# A nanobody against an exposed loop of an X2 domain

How do you grip a loop that mixes small hydrophobic side chains with polar groups? Burying the hydrophobic parts pays, but any polar group stripped of its water needs a new partner. That is the problem posed by our target, a carbohydrate binding X2 domain-containing protein from Bacillota. Every structure and outcome you will hear about is computed, and none is measured.

Here is the target: MRINKKILLTVSPETATFDLNTDGDSYADVVLTVAVSNGTVTIGDIYNGETKLTKVAHYTETGGKVTLLKAYLETLTEADYTIKIETSQGNVTAIVKVVDTTEEV

And here is the starting nanobody: EVQLVESGGGLVQTGDSLRLSCAASGSTSGIEVMAWFRQAPGKQRELVARVTIKGTTEYADFAKVRFTISRDTAKQTVYLQMSSLRPEDTAVYYCAVARRGEDYWGQGTQVTVSS

Predicted structure:
Amino acid sequence: MRINKKILLTVSPETATFDLNTDGDSYADVVLTVAVSNGTVTIGDIYNGETKLTKVAHYTETGGKVTLLKAYLETLTEADYTIKIETSQGNVTAIVKVVDTTEEV
Amino acid sequence: EVQLVESGGGLVQTGDSLRLSCAASGSTSGIEVMAWFRQAPGKQRELVARVTIKGTTEYADFAKVRFTISRDTAKQTVYLQMSSLRPEDTAVYYCAVARRGEDYWGQGTQVTVSS
């Protein structure tokens, strides 16, 4: 019997993809779900790199579910973006990969 | 620097319609998004609808059929047309704008829907 209690603050998925190809399956909001194994968590500020995001323009949040809006993500260039989510239980990070699979010819 | 003036709230009956208005003034150049949020007693503030400077709209699921957001760009004014109101729509409704990465909020206007 294993007695290993670990307080875990997580975000799922830890890596997500947004595709600029408007005909693709990944041209959509990106949902990042924050959870804690013990207790409750509240979401504080959210950053893309060093840029603070806002609820009016960039994301919505309810009960630990952070939704990065398609209308925001489509303004980004192709790159990997580190999304930091500050919480009452510490910080978590996820990677959002912005790609473009649009067929050009 | 952005001032938001809301109007149109009040007490109405189930099934009624109501139109909320919000005028933005002050440093309004660079406004990216105008939006309506609401907060019912004991609940978190939640998005109702938003509209971008290009006219793209987004709605919460509960609002998609019954509510319409629109804007008058010349007046920097955003509207929320609410129809078929129900008691669960009772909340303080807040106008909000995003400008240059900053959120600005109005004082809120109470909407109360009685049975």
């Amino acid at each position: 019997m294993r007695i290993n209690k670990k307080i875990l603050l997580t975000v799922s998925p830890e890596t997500a993809t947004f595709d600029l190809n408007t005909d693709g399956d990944s041209y959509a909001d990106v949902v990042l779900t924050v959870a804690v194994s013990n207790g409750t968590v509240t979401i504080g500020d959210i950053y893309n790199g060093e840029t603070k995001l806002t609820k009016v323009a960039h994301y919505t949040e309810t009960g630990g579910k952070v939704t990065l809006l398609k209308a925001y993500l489509e303004t980004l260039t192709e790159a990997d973006y580190t999304i930091k989510i500050e919480t009452s239980q510490g910080n978590v990070t996820a990677i959002v990969k912005v790609v473009d699979t649009t067929e050009e010819v | 620097e952005v001032q938001l003036v809301e109007s149109g709230g009040g007490l109405v009956q189930t099934g009624d319609s109501l139109r909320l208005s919000c005028a933005a003034s002050g440093s309004t150049s660079g406004i990216e998004v105008m939006a309506w949020f609401r907060q019912a007693p004991g609940k978190q503030r939640e998005l109702v609808a938003r509209v971008t400077i290009k006219g793209t709209t987004e709605y919460a699921d509960f609002a998609k059929v019954r509510f319409t957001i629109s804007r008058d760009t010349a007046k920097q004014t955003v509207y929320l047309q609410m129809s078929s109101l129900r008691p669960e729509d009772t909340a303080v409704y807040y106008c909000a704008v995003a400008r240059r990465g900053e959120d600005y909020w109005g004082q809120g206007t109470q909407v109360t829907v009685s049975s």

Numbering runs sequentially along each chain, without an antibody scheme. Every change is made in the binder, and each variant is built on and compared with the best design so far, the incumbent.

## CDR3 and the target's Val56

We begin by changing alanine 96 to tyrosine. This CDR3 alanine rests against target Val56, as do several other binder residues. The change is predicted to be severely damaging. No reliable binding arrangement emerges, probably because a phenol ring cannot fit where a methyl group sat.

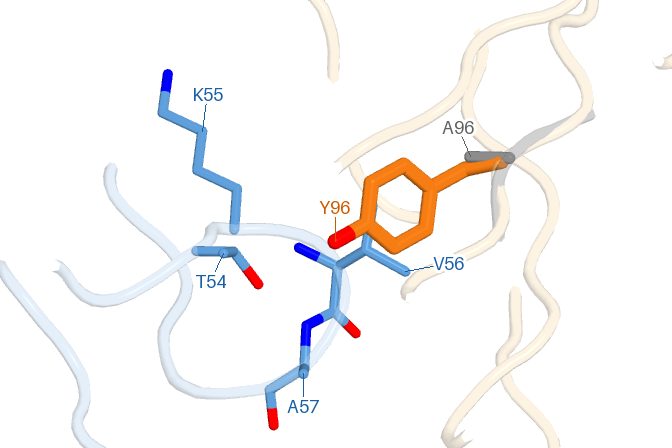
Alanine 96 to tyrosine, overlaid on the earlier pose near target Val56 and Ala57, with the old side chain gray, the new one orange and target residues blue. The close-ups each come from a single predicted structure, whose polar contacts are dashed; the discussion ignores those that don't recur across predictions.

Next come alanine 96 to leucine, alanine 98 to phenylalanine and glycine 101 to valine. Both alanines touch target Val56, Ala98 also meets target Ala57, and the glycine grazes target Thr54. Together they are predicted to destabilize the complex greatly. The binder finds no convincing placement. Crowding is plausible, though we cannot single out a culprit.

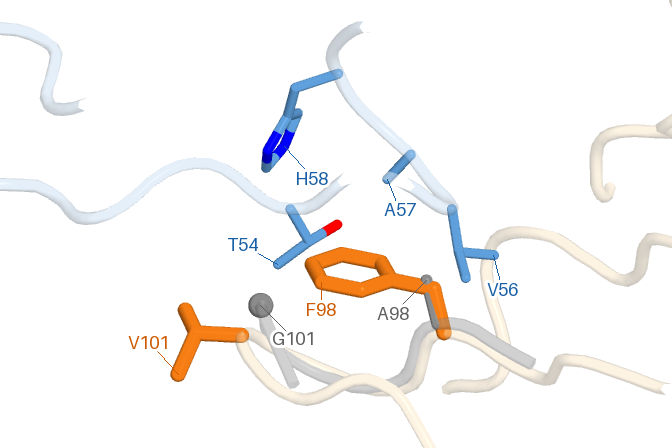
Alanine 98 to phenylalanine and glycine 101 to valine, overlaid on the earlier pose beside target Thr54, Val56 and Ala57.

Now take glutamate 102 to histidine, where the glutamate only brushes target Thr54. This is predicted to be tolerated, leaving the design about level. Histidine makes the same glancing contact, which suggests the acid contributes little. We keep the starting design.

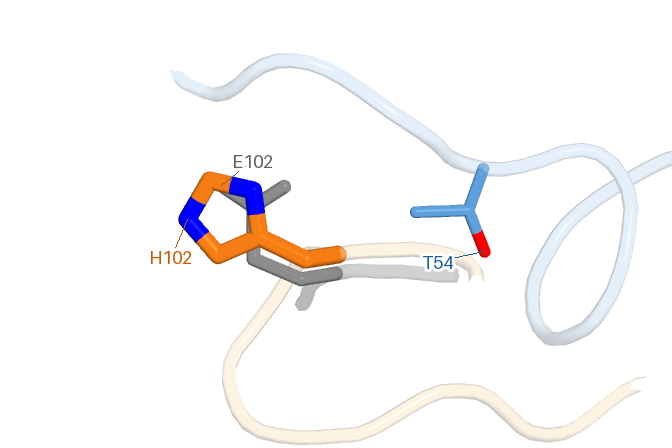
Glutamate 102 to histidine, beside target Thr54.

## CDR1 and CDR2 along the target loop

The next variant pairs valine 33 to threonine with threonine 52 to histidine. The CDR1 valine lies against target Val56 and Ala57, while the CDR2 threonine has no lasting contact. The pair is predicted to stabilize the complex, and both changes enter the new incumbent.

Thr33 keeps the valine's contacts, and His52 reaches target Ala57 and Ala71. Binder Glu32 now meets target Ala57 and hydrogen bonds to target His58, while binder Arg50 gains a bond to the backbone of target Lys55. The imidazole may span a gap that threonine cannot, but the two changes share the credit.

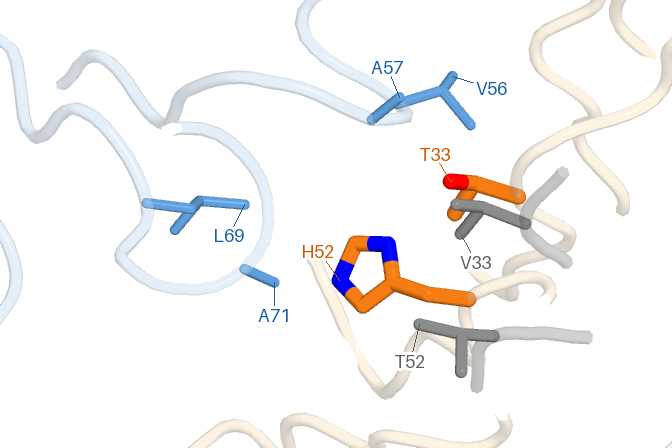
Valine 33 to threonine and threonine 52 to histidine, with target Val56, Ala57, Leu69 and Ala71.

What about arginine 50 to lysine? The arginine hydrogen bonds to target Thr60 and the backbone of target Lys55 and Val56, and it leans on target Leu69. The swap is predicted to be highly damaging, and the model cannot settle on a pose. Charge is conserved, so the likely loss is the broad guanidinium group, which can bridge more widely spaced acceptors than a single amine.

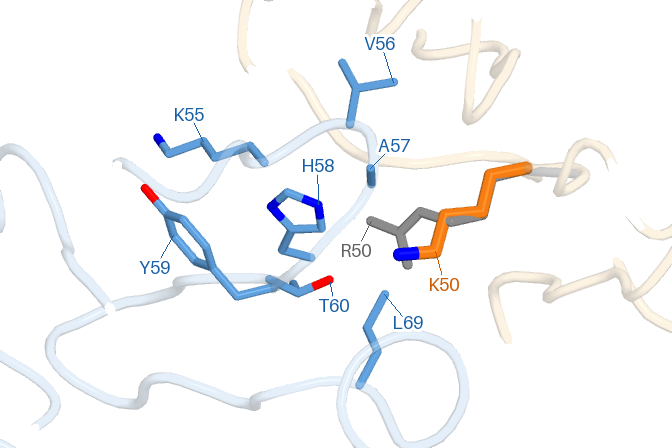
Arginine 50 to lysine, overlaid on the earlier pose near target Lys55, Val56, Thr60 and Leu69.

We then combine glutamate 32 to valine, threonine 33 to phenylalanine and glycine 101 to alanine. The glutamate contacts target Ala57 and bonds to His58, the threonine touches target Val56 and Ala57, and the glycine skims target Lys52 and Thr54. This variant is predicted to destabilize the complex sharply. With no dependable structure to inspect, we can suspect either the lost hydrogen bond or the bulky ring.

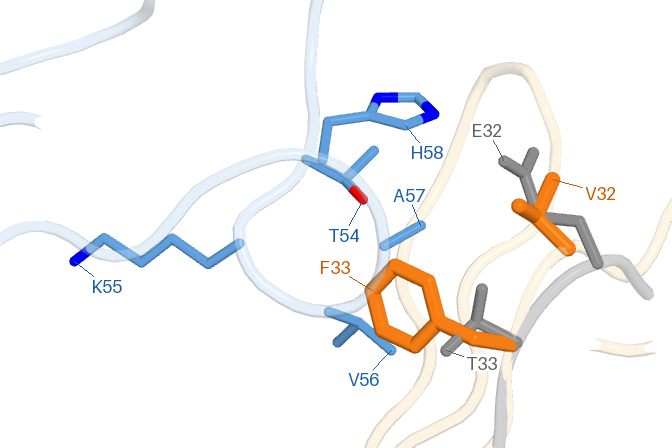
Glutamate 32 to valine and threonine 33 to phenylalanine, overlaid on the earlier pose by target Val56, Ala57 and His58.

## The surface around the target's Val56 and Ala57

Consider alanine 35 to leucine, alanine 96 to lysine and alanine 98 to arginine. Ala35 lightly touches target Val56, Ala96 sits against it, and Ala98 meets both it and Ala57. The set is predicted to be very damaging, and no clear docking survives. Extra bulk and two positive charges probably suit this tight, nonpolar patch poorly.

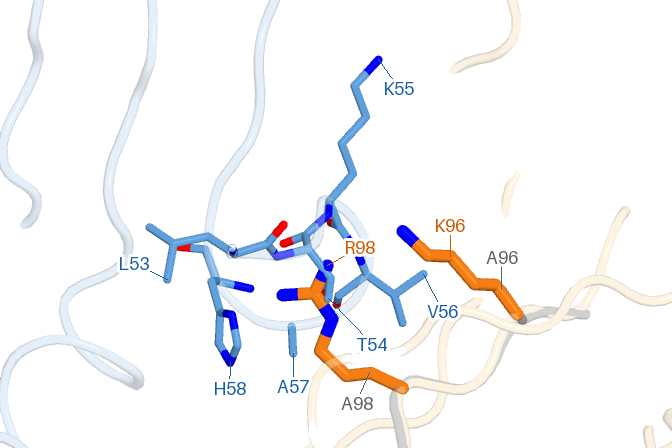
Alanine 98 to arginine and alanine 96 to lysine, overlaid on the earlier pose along target Leu53 through His58.

Now we try threonine 33 to isoleucine with histidine 52 to threonine. Both current residues touch target Ala57, with Thr33 also on target Val56 and His52 on target Ala71. Here the changes are predicted to destabilize the complex substantially.

Ile33 retains its neighbours, but Thr52 loses steady contact. Binder Glu32 lets go of target Ala57 and His58, and binder Arg50 loses its bond to target Thr60. This suggests His52 supports the surrounding network, although the isoleucine may also interfere.

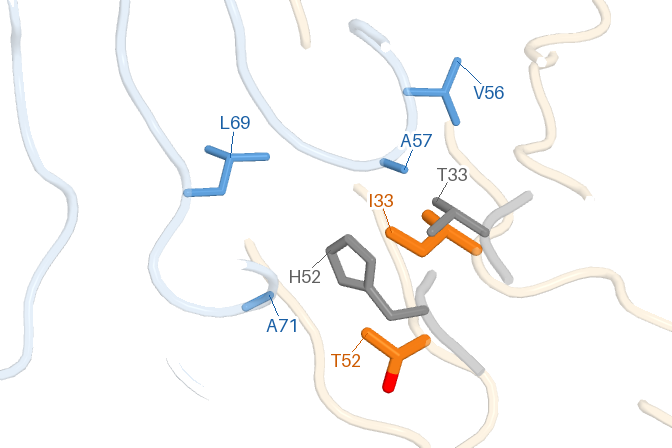
Threonine 33 to isoleucine and histidine 52 to threonine, with target Val56, Ala57, Leu69 and Ala71.

Our next variant carries glutamate 32 to asparagine, histidine 52 to valine and glycine 101 to histidine. Glu32 engages target Ala57 and His58, His52 covers target Ala57 and Ala71, and Gly101 passes close to target Lys52 and Thr54. The combination is predicted to be strongly damaging, with no trustworthy pose. Two contacting side chains shorten at once, which might explain it, but the three effects are entangled.

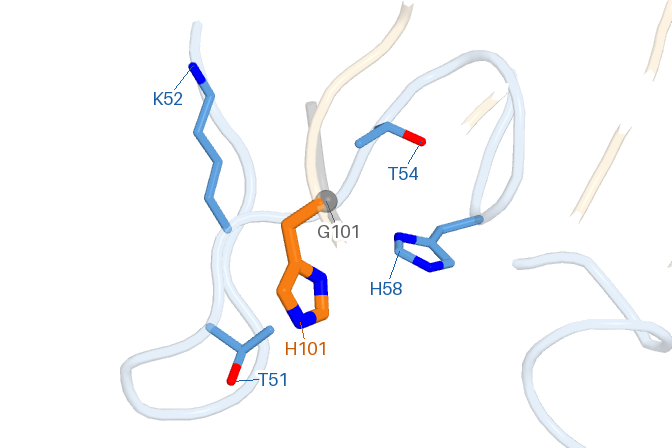
Glycine 101 to histidine, near target Thr51, Lys52, Thr54 and His58.

Then come arginine 50 to lysine, valine 97 to leucine and aspartate 103 to serine. Arg50 holds the target backbone and Thr60, and Val97 grazes target Val56. Asp103 nestles against target Thr54 and Val56, bonding to Thr54 and the backbone of Lys55 and Val56. The trio is predicted to destabilize the complex severely, leaving its geometry unresolved. The lysine alone was enough for that, so we learn little about the others.

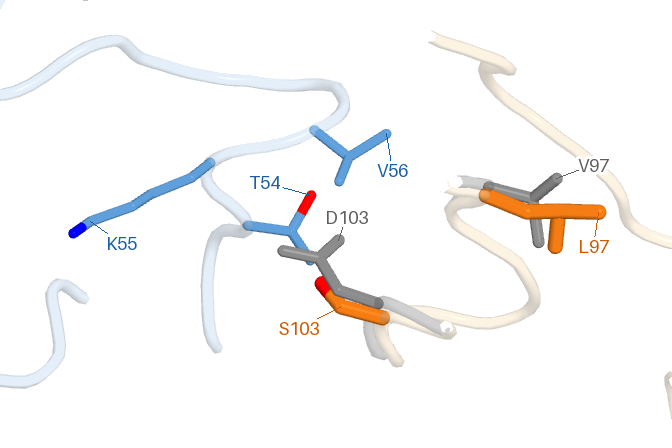
Aspartate 103 to serine and valine 97 to leucine, overlaid on the earlier pose by target Thr54, Lys55 and Val56.

Let us look at glutamate 32 to leucine on its own. The glutamate lies on target Ala57 and bonds to His58. Replacing it is predicted to be extremely damaging, and the binder has no assured position. Leucine offers packing but cannot hydrogen bond through its side chain, so the polar link to target His58 probably matters.

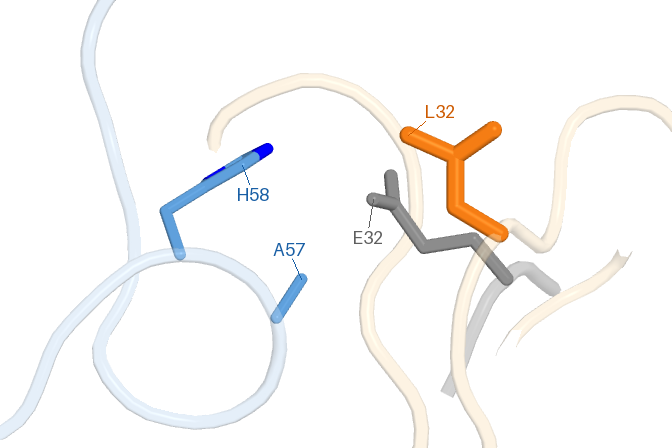
Glutamate 32 to leucine, beside target Ala57 and His58.

We turn to alanine 35 to glutamine, valine 97 to leucine and glycine 101 to threonine. The first two positions just reach target Val56, and the third brushes target Lys52 and Thr54. These changes are predicted to destabilize the complex heavily. No credible pose results, and such faint original contacts do not explain why.

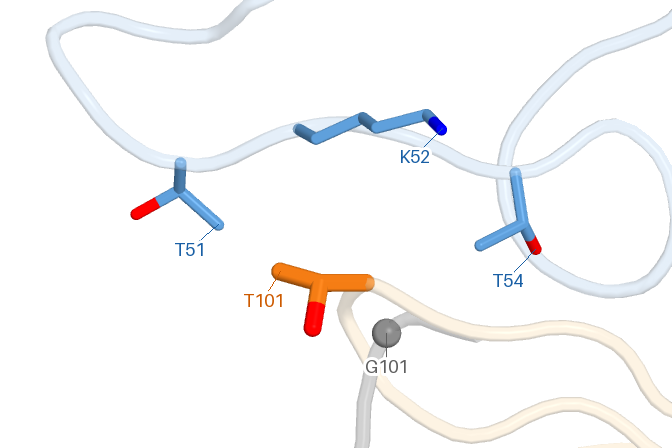
Glycine 101 to threonine, overlaid on the earlier pose near target Thr51, Lys52 and Thr54.

## The flanks of the target loop

Here is glycine 101 to histidine by itself, at that same light contact with target Lys52 and Thr54. It is predicted to be advantageous, and this variant becomes the incumbent. His101 settles against target Thr51 and His58 and hydrogen bonds to the backbone of target Lys52. Its polar ring seems to claim surface that glycine left unused. The earlier setback with this histidine therefore probably came from its companion changes.

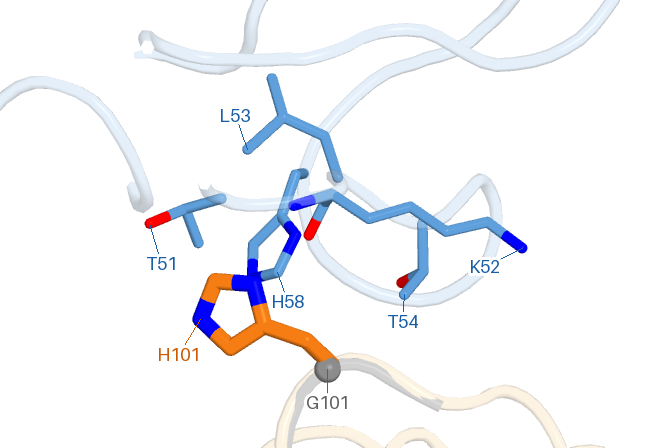
Glycine 101 to histidine, with target Thr51, Lys52, Leu53, Thr54 and His58.

Next are arginine 50 to histidine, valine 97 to leucine and alanine 98 to leucine. Arg50 now bonds to target Thr60 and the backbone of Lys55, Val56 and Tyr59, and touches Leu69. Val97 skims target Val56, while Ala98 contacts Val56 and Ala57. The result is predicted to be damaging.

The binder docks differently, with His50 against target Lys70 and Ala71 and bonded to Glu74. Leu98 moves to target Ala71, and Leu97 has no stable contact. Losing the arginine's bonds and enlarging position 98 could each disfavor the original fit.

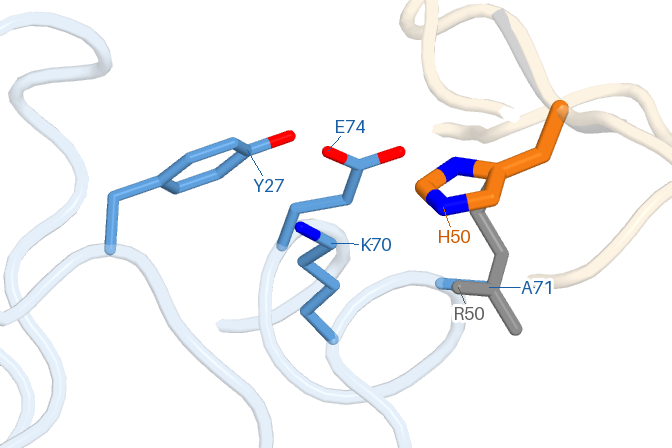
Arginine 50 to histidine, with the old binder overlaid on the new pose near target Lys70, Ala71 and Glu74.

Now combine threonine 33 to alanine, alanine 98 to serine and aspartate 103 to glutamate. Thr33 and Ala98 both touch target Val56 and Ala57, and Asp103 grips target Thr54 through Val56. This set is predicted to stabilize the complex, and all three changes pass into the incumbent.

Ala33 keeps its contacts, while Ser98 adds packing and a hydrogen bond to target Thr54. Glu103 still lies against target Thr54 and Val56 but bonds only to the backbone of Lys55. Binder Phe37 gains contact with target Lys55, while binder Glu32 leaves target Ala57 and binder Trp105 leaves target Val56. Serine may be taking over a bond from the aspartate, but no single change can claim the gain.

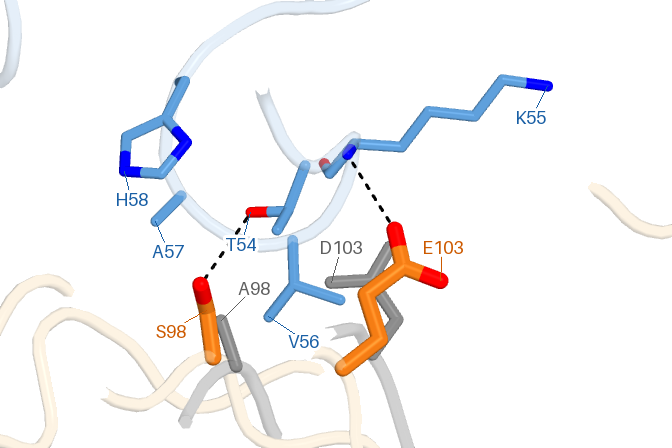
Aspartate 103 to glutamate and alanine 98 to serine, along target Thr54 through His58.

Take glutamate 32 to histidine, alanine 96 to phenylalanine and serine 98 to histidine. Glu32 bonds to target His58, Ala96 touches target Val56, and Ser98 bonds to target Thr54 while contacting Val56 and Ala57. The variant is predicted to destabilize the complex drastically, and no firm pose appears. Rings at positions 96 and 98 probably crowd the loop, and losing the carboxylate may add to the cost.

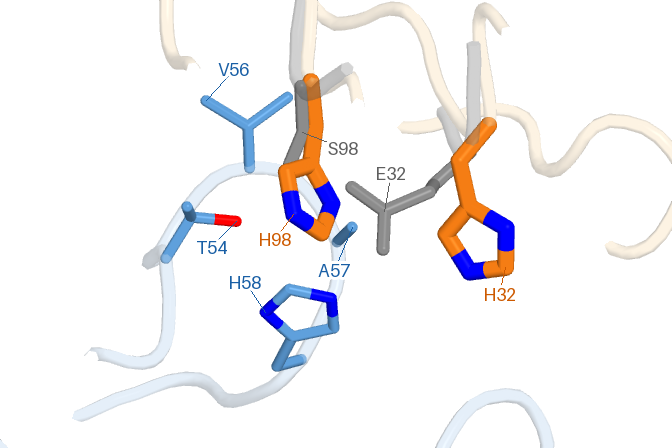
Serine 98 to histidine and glutamate 32 to histidine, overlaid on the earlier pose by target Thr54, Val56, Ala57 and His58.

## What this target wants

The best design carries Ala33, His52, Ser98, His101 and Glu103. Its modelled interface is confident, and it is predicted to stabilize the complex far more than the starting nanobody does.

Here is its sequence: EVQLVESGGGLVQTGDSLRLSCAASGSTSGIEAMAWFRQAPGKQRELVARVHIKGTTEYADFAKVRFTISRDTAKQTVYLQMSSLRPEDTAVYYCAVSRRHEEYWGQGTQVTVSS

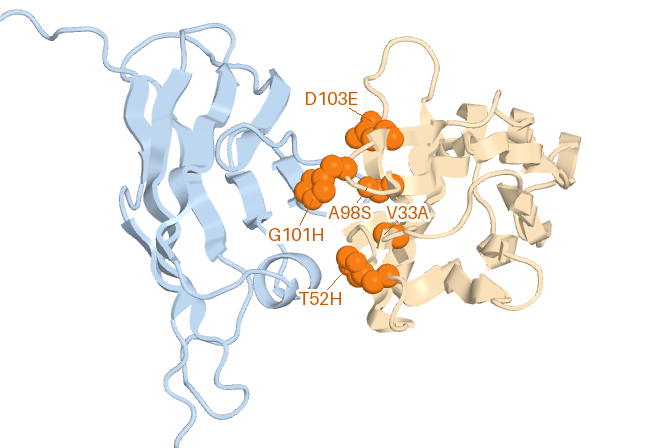
The whole final complex, with the target pale blue, the binder pale orange and side chains that differ from the start as orange spheres.

The predictions favor small binder side chains around target Val56 and Ala57: alanine at 96, alanine or threonine at 33, and alanine or serine at 98, with framework Phe37 alongside. Around that centre they favor specific polar partners. Binder Arg50 holds the target backbone and Thr60, Glu32 pairs with target His58, and an acid at 103 meets the backbone of target Lys55.

At the flanks, histidines suit the models. Binder His52 covers target Ala57 and Ala71, while His101 bonds to the backbone of target Lys52 and reaches Thr51, His58 and, in the final design, Tyr72.

Bulky or positively charged residues at 96 and 98 are disfavored, though only tyrosine at 96 is tried alone. The predictions also advise against trading Arg50 for lysine or Glu32 for a hydrophobic side chain.